Changing a minibinder against a Paenibacillus lipoprotein

The target is the small peptidoglycan-associated lipoprotein from Paenibacillus.

Target sequence: MRKLLLLALLVTLITGCSSNDREKAIDYLVKNQTNDVTVIVFGDKPSERSYIIDLQKNLQYINENLRTDNPIANVSYIDVSEKQQYNLEEIFKIQTYPHIIVFEKNQIVLEAQTPDEIVRFYEKEK

Starting binder: EDFIFRFYNKPQMKELLEGLADYFAYREEVRENGKASPEARRAAEEFRRLQRRREREAERRRQ

This is the structural model for those sequences.
């Protein structure tokens, strides 16, 4: 019983230390981006073509109609089934795929599942 | 190892995302059939070549 309690405490301490990993992970994801907006798509398997095409169309719509002066140019797709430098699923508490996180600089401004949600976000922001 | 596909050029975002879709189709063919058609393989190779070029360009901007 005491060993199980110590293991539980140890796991809790490791989880607490991983809060610093969130800031490092965000910096890693948005590093070397000169544009203010970064779109990250998380997948656990190859996405269907229709999802990728919807992403492309919605980002193009945003860039041509909503963000003409500062278009979205920083898009990444991350396959979490492959080994990653950071435990991104745990850090961002991702439970369903595909999952979209939109950063403005280092701040999460949107978490979404579909590309259409990104369009609606920027339409409301105006 | 790490599979992060970064797209840094807005004028070509459509082409790059279509390339990603072709690469994913290649991955699925290999998973289902143990191999891919020559056409799917060529599309996947072209996509990887573009990704490597963009990674090199990004590294040069840091210099």
């Amino acid at each position: 019983m005491r060993k199980l309690l110590l293991l539980a405490l140890l796991v809790t301490l490791i989880t607490g230390c991983s809060s610093n990993d969130r800031e490092k992970a965000i910096d890693y994801l948005v590093k070397n981006q000169t544009n203010d907006v970064t779109v990250i798509v998380f997948g656990d398997k190859p996405s269907e073509r229709s999802y990728i095409i919807d992403l492309q169309k919605n980002l193009q719509y945003i860039n041509e109609n909503l963000r003409t002066d500062n278009p979205i140019a920083n898009v990444s797709y991350i396959d979490v089934s492959e080994k990653q430098q950071y435990n991104l699923e745990e850090i961002f508490k991702i439970q369903t795929y595909p999952h979209i996180i939109v950063f403005e600089k280092n701040q999460i401004v949107l978490e979404a599942q579909t590309p259409d949600e990104i369009v609606r976000f920027y339409e409301k922001e105006k | 190892e790490d599979f992060i596909f970064r797209f840094y050029n807005k004028p070509q975002m459509k082409e790059l995302l279509e390339g990603l879709a072709d690469y994913f189709a290649y991955r699925e063919e290999v998973r289902e059939n143990g191999k891919a058609s020559p056409e799917a393989r060529r599309a996947a190779e072209e996509f990887r070549r573009l990704q490597r070029r963009r990674e090199r360009e990004a590294e040069r901007r840091r210099q």

All structures and outcomes here are a model's predictions, unverified by experiment.

The first candidate makes K14R and F24W in the binder's first helix and underperforms in silico. In the parent sequence, K14 lies against target Q56, and F24 nestles among target P46, S47, I52 and Y77. The model cannot place the variant reliably. Tryptophan may be too bulky here, though either change could be responsible.

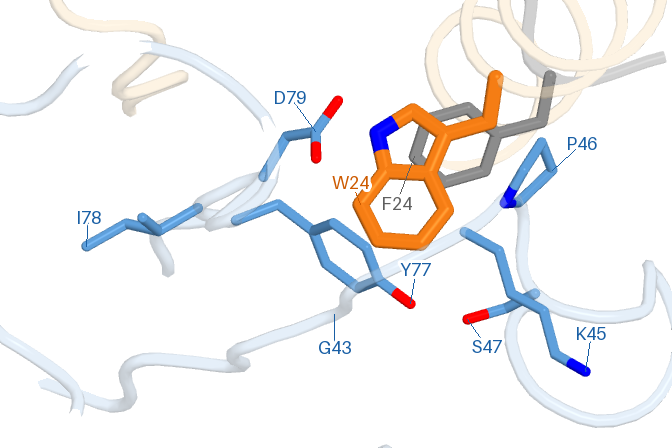
F24W near target P46, S47 and Y77, with the old side chain gray, the new one orange and target residues blue. Each close-up shows one of several predicted models, with close polar atoms joined by dashes; the text follows the consensus of the predictions, so the two can differ.

Next, F7L, L20V and D22E are together predicted to be deleterious. Binder F7, just past the binder's strand, pairs its backbone with target V75. In the first helix, L20 touches target I52 and Y77, and D22 forms a salt bridge with target R49. These conservative changes alter shape and reach, and no dependable pose emerges. The parent sequence stays.

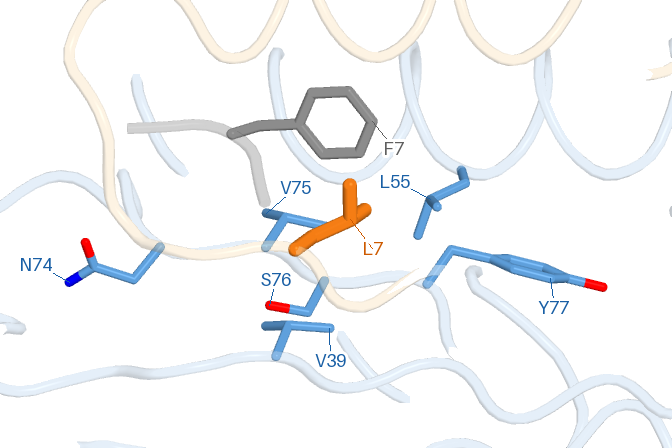
F7L near target V75 and Y77, with the variant laid onto the earlier pose.

The combination of I4V, M13Q and E18Q is predicted to be neutral and is not kept. On the strand, the shorter V4 retains target I78 but loses Y28. In the first helix, Q13 trades methionine's packing against target L59, A73 and V75 for a hydrogen bond to the I72 backbone, perhaps an even exchange. Binder position 18 only grazes the target either way.

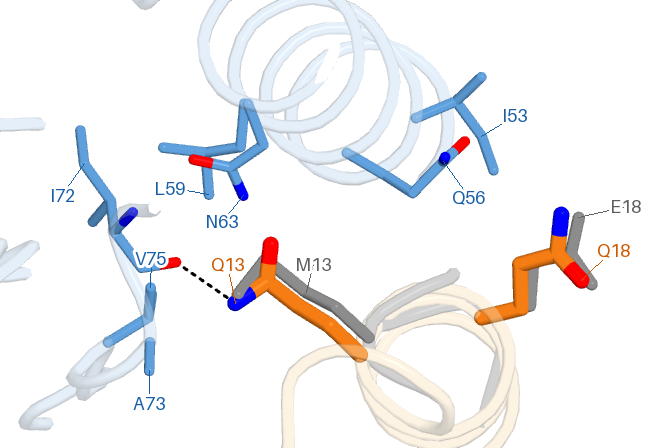
M13Q and E18Q near target I53, Q56, L59 and I72.

With F3Y and F5I in the strand, the next candidate is a poorer predicted binder. In the parent sequence, F3 and F5 form backbone hydrogen bonds with target D79 and Y77, extending the target's sheet, and their rings touch E82 and Y77. Losing the flat ring at position 5 may matter, but the variant's placement is too uncertain to tell.

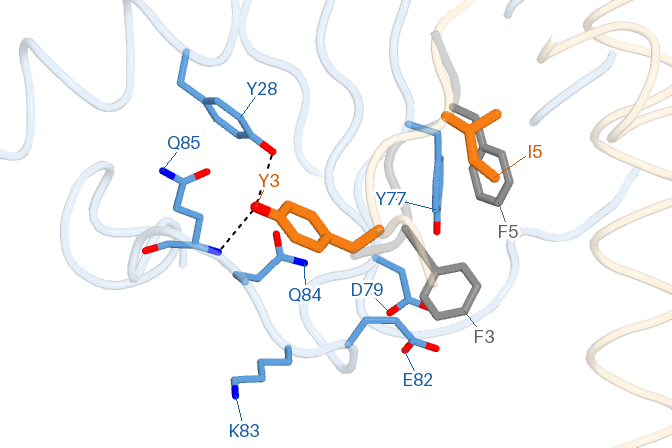
F3Y and F5I near target Y77, D79 and E82.

Pairing E1N with F24W is inferior by the score, again with no trustworthy pose. The binder's terminal E1 only brushes target E82 and K83. Since both candidates carrying W24 falter, suspicion falls on the larger ring, although it is never tested alone.

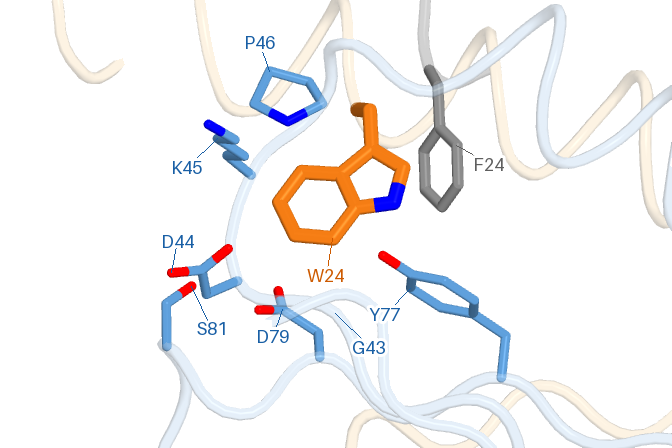
F24W near target P46, Y77 and D79.

E28R, in the first helix, outperforms in silico and becomes the parent sequence. The glutamate has no lasting target contact, whereas arginine lies against target P46 and E48, hydrogen bonds to the S47 backbone and forms a salt bridge with E48. Nearby, binder R31 gains salt bridges with target D79 and E82, though binder F5 loses its packing on Y77. Positive charge seems to suit this acidic patch.

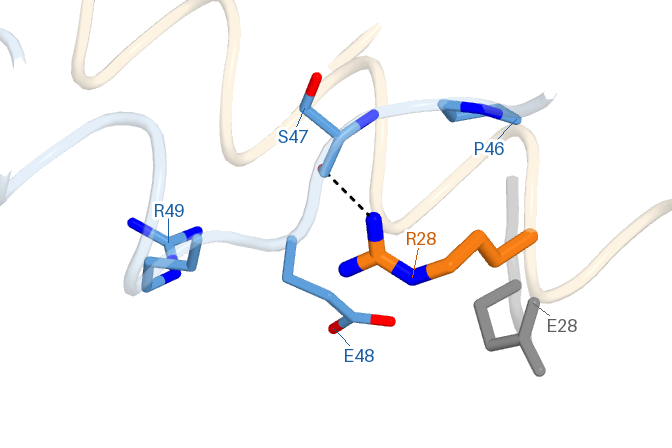
E28R beside target P46, S47 and E48.

The candidate with R6K and F7M underperforms and is dropped. Binder R6 hydrogen bonds to the backbone of target Y28 and L29, while the shorter lysine only skims the surface. M7 still touches target V75 but loses phenylalanine's backbone pairing there and its contact with Y77. Binder R31's salt bridges also disappear, and these losses plausibly outweigh new contacts from binder D2 and F5.

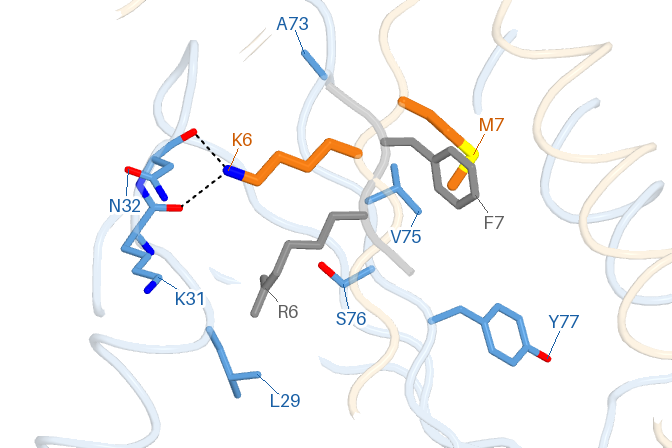
R6K and F7M near target L29, V75 and Y77.

Y8G and P11Q, in the loop after the strand and early in the first helix, are predicted to be strongly beneficial, and both are kept. Y8 only grazes the target, and P11, G8 and Q11 make no sustained contact, but the pose shifts. The binder's strand slides along the target's, so F3 now pairs with target Y77 instead of D79, and F5 with V75. Binder E1 and D2 gain hydrogen bonds to target E82 and Q84. Adding glycine and removing proline may free the backbone to adopt this alignment, though neither change can be credited alone.

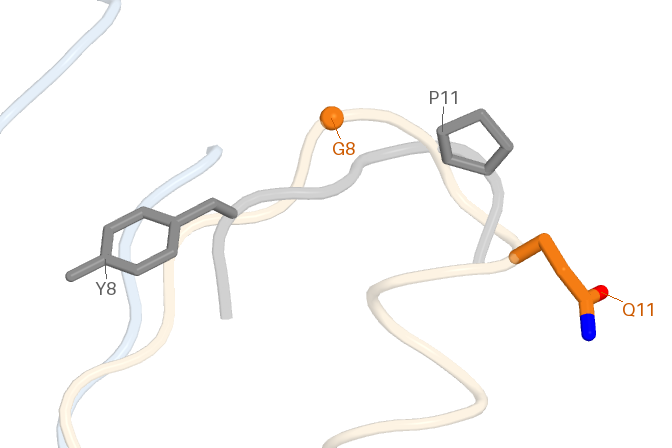
Y8G and P11Q, with the old binder laid onto the new pose and no target residue close enough to draw.

On this new parent sequence, F5H is a much poorer predicted binder. The strand's backbone pairing with target V75 survives, so the contacts do not explain the drop. A smaller, more polar ring may be ill suited beside valine.

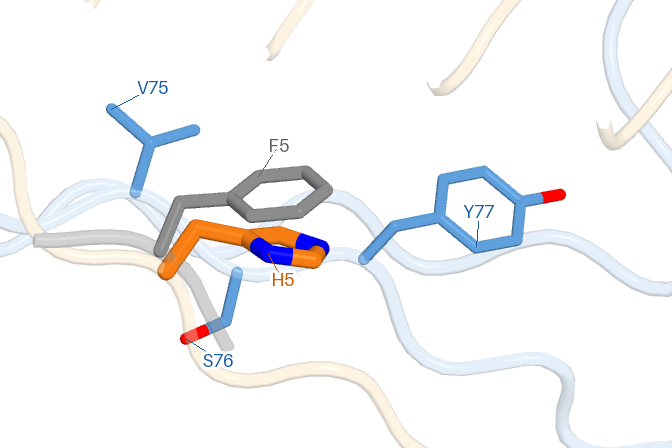
F5H beside target V75, S76 and Y77.

M13L with F24R is far inferior by the score. Binder M13 now rests against target L59 and Q60, and F24 still sits among target P46, S47, I52 and Y77. The variant cannot be placed with confidence. A charge in that largely nonpolar site is a likely cost, but the branched leucine could contribute.

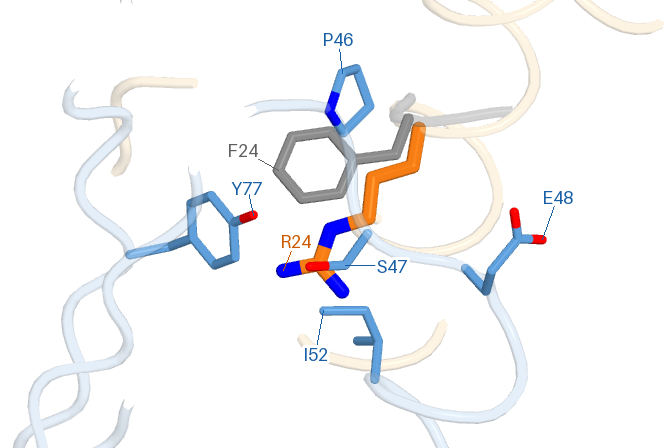
F24R near target P46, I52 and Y77, with the variant laid onto the earlier pose.

F3Y by itself is predicted to be strongly deleterious, so it is not kept. Tyrosine preserves the strand's backbone pairing with target Y77 and adds packing against it, while binder R6 gains a hydrogen bond to the target N32 backbone. Nothing in these contacts accounts for the result.

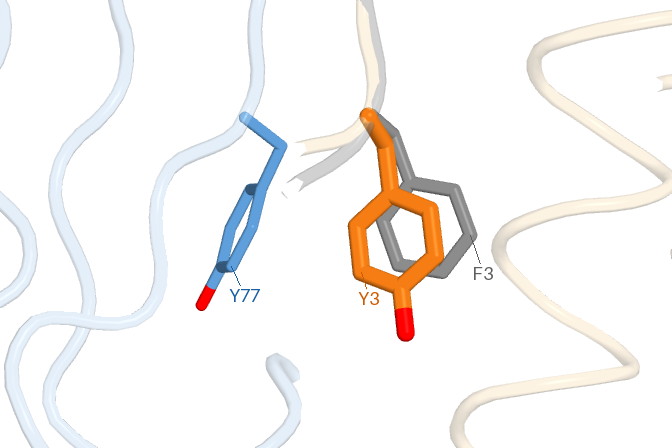
F3Y beside target Y77.

The candidate with D2N and K35E is superior by the score and becomes the parent sequence. Just before the strand, N2 keeps aspartate's contacts with target I78 and Q84 and adds a hydrogen bond to the D79 backbone. An uncharged amide that can both donate and accept may suit this acidic neighborhood. Binder loop position 35 makes no regular target contact, but its share cannot be separated out.

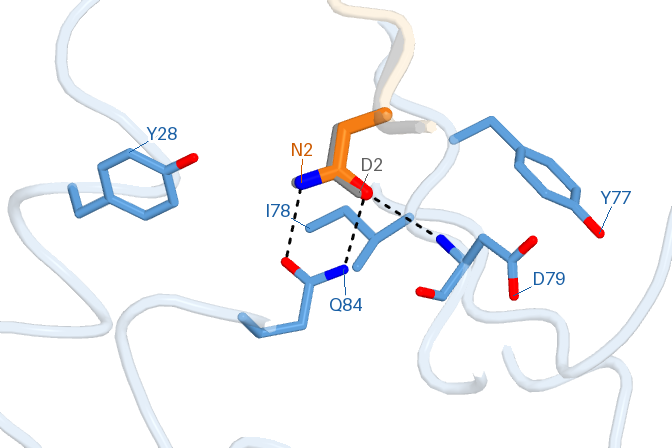
D2N near target I78, D79 and Q84.

F3Y, R54N and R62A together give a better predicted binder, and all are carried forward. Y3 meets target Y77 just as F3 does. In the second helix, position 54 stays clear of the target, while the small A62 settles against target N32, where arginine has no stable contact. Binder N2 swaps its bond to target D79 for one to Y28, I4 regains Y28, and R6 bonds to the L29 backbone. Given F3Y's earlier result, the gain may come from the other changes or depend on the altered parent sequence.

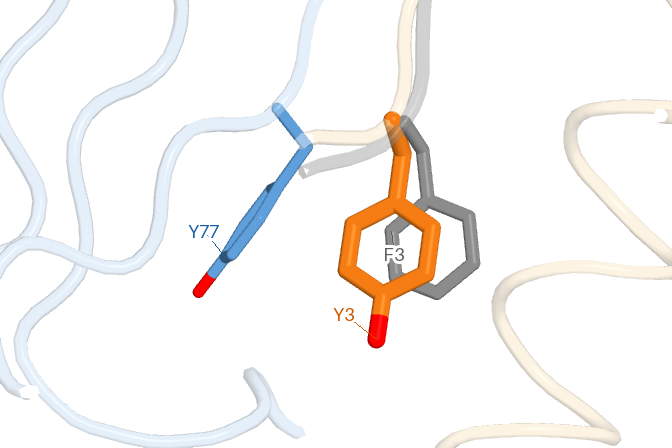
F3Y next to target Y77.

N2Y underperforms by a wide margin. Tyrosine lies against target Y28 and I78 but gives up asparagine's hydrogen bonds to Y28 and Q84. Binder I4 loses target Y28, R6 loses the L29 and K31 backbone, and E1 ends up near the like-charged target E82. The large ring seems to disturb this whole end of the interface.

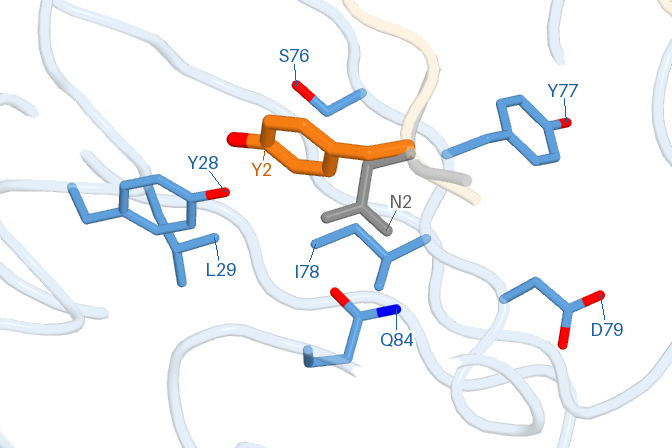
N2Y near target Y28, I78 and Q84.

F7K, K10E and R28A are jointly predicted to be highly deleterious. Binder K7 keeps the backbone pairing with target A73 but loses phenylalanine's packing on V75. In the first helix, E10 replaces a salt bridge to target E64 with a hydrogen bond to N63, and A28 loses the bond to the target S47 backbone. Each removes a plausible support, so the blame cannot be divided.

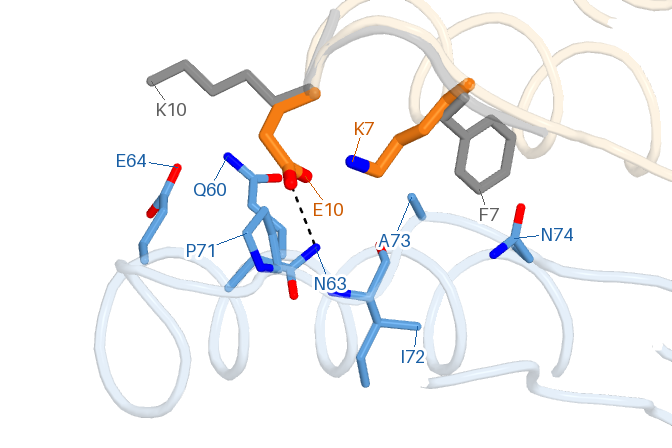
F7K and K10E near target N63, E64 and A73.

R31A, in the first helix, scores about level and is not kept. By now binder R31 has lost its salt bridges and only brushes target P46, so alanine probably has little to take away.

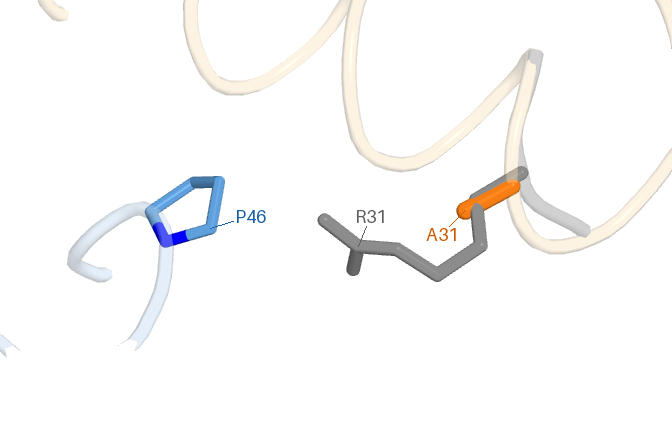
R31A near target P46.

The candidate with N2I, R28V and A62H is inferior by the score. Binder I2 touches target Y28 and I78 without asparagine's hydrogen bonds, and V28 touches target P46 instead of bonding to the S47 backbone. H62 keeps target N32 and adds a bond to the Q33 backbone, apparently too little to compensate.

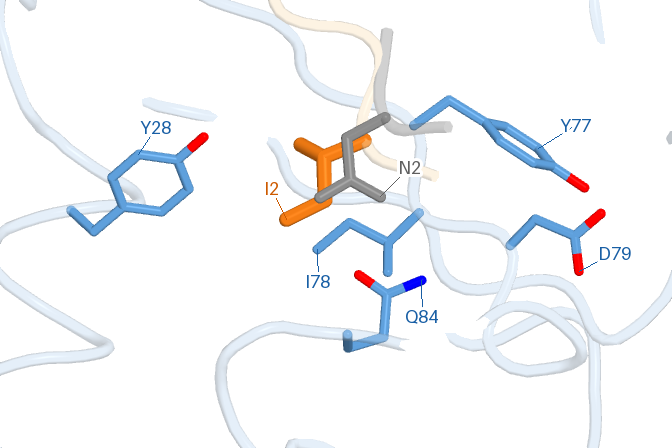
N2I near target Y28, I78 and Q84.

The best design therefore carries D2N, F3Y, Y8G, P11Q, E28R, K35E, R54N and R62A. It far outperforms the start in silico, with a confidently predicted interface.

Final binder: ENYIFRFGNKQQMKELLEGLADYFAYRREVRENGEASPEARRAAEEFRRLQRRNEREAERRAQ

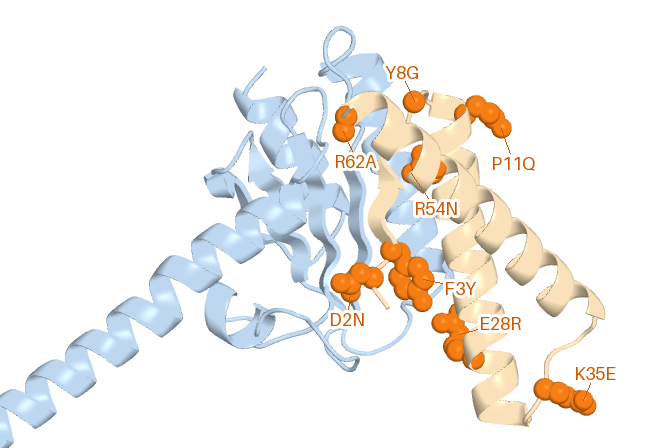
The final complex, with the target pale blue, the binder pale orange and side chains that differ from the start as orange spheres.

The predictions favor a binder strand whose positions 3, 5 and 7 pair with target Y77, V75 and A73. That suggests an aromatic at 3, phenylalanine at 5 and 7, arginine at 6 to reach the target's backbone, and a flexible turn afterward. At position 2, they favor a small hydrogen-bonding side chain facing target Y28 and Q84.

Along the first helix, the favored design lays M13, L17, L20 and A21 against the target and seats F24 among target P46, I52 and Y77. Complementary charges line the edges: binder K10 with target E64, D22 with R49, and R27 with E82, while R28 reaches the S47 backbone. The predictions argue against histidine at 5 and tyrosine at 2. Less certainly, because these changes come in groups, they also disfavor replacing F7, putting bulk or charge at 24, and shortening R28.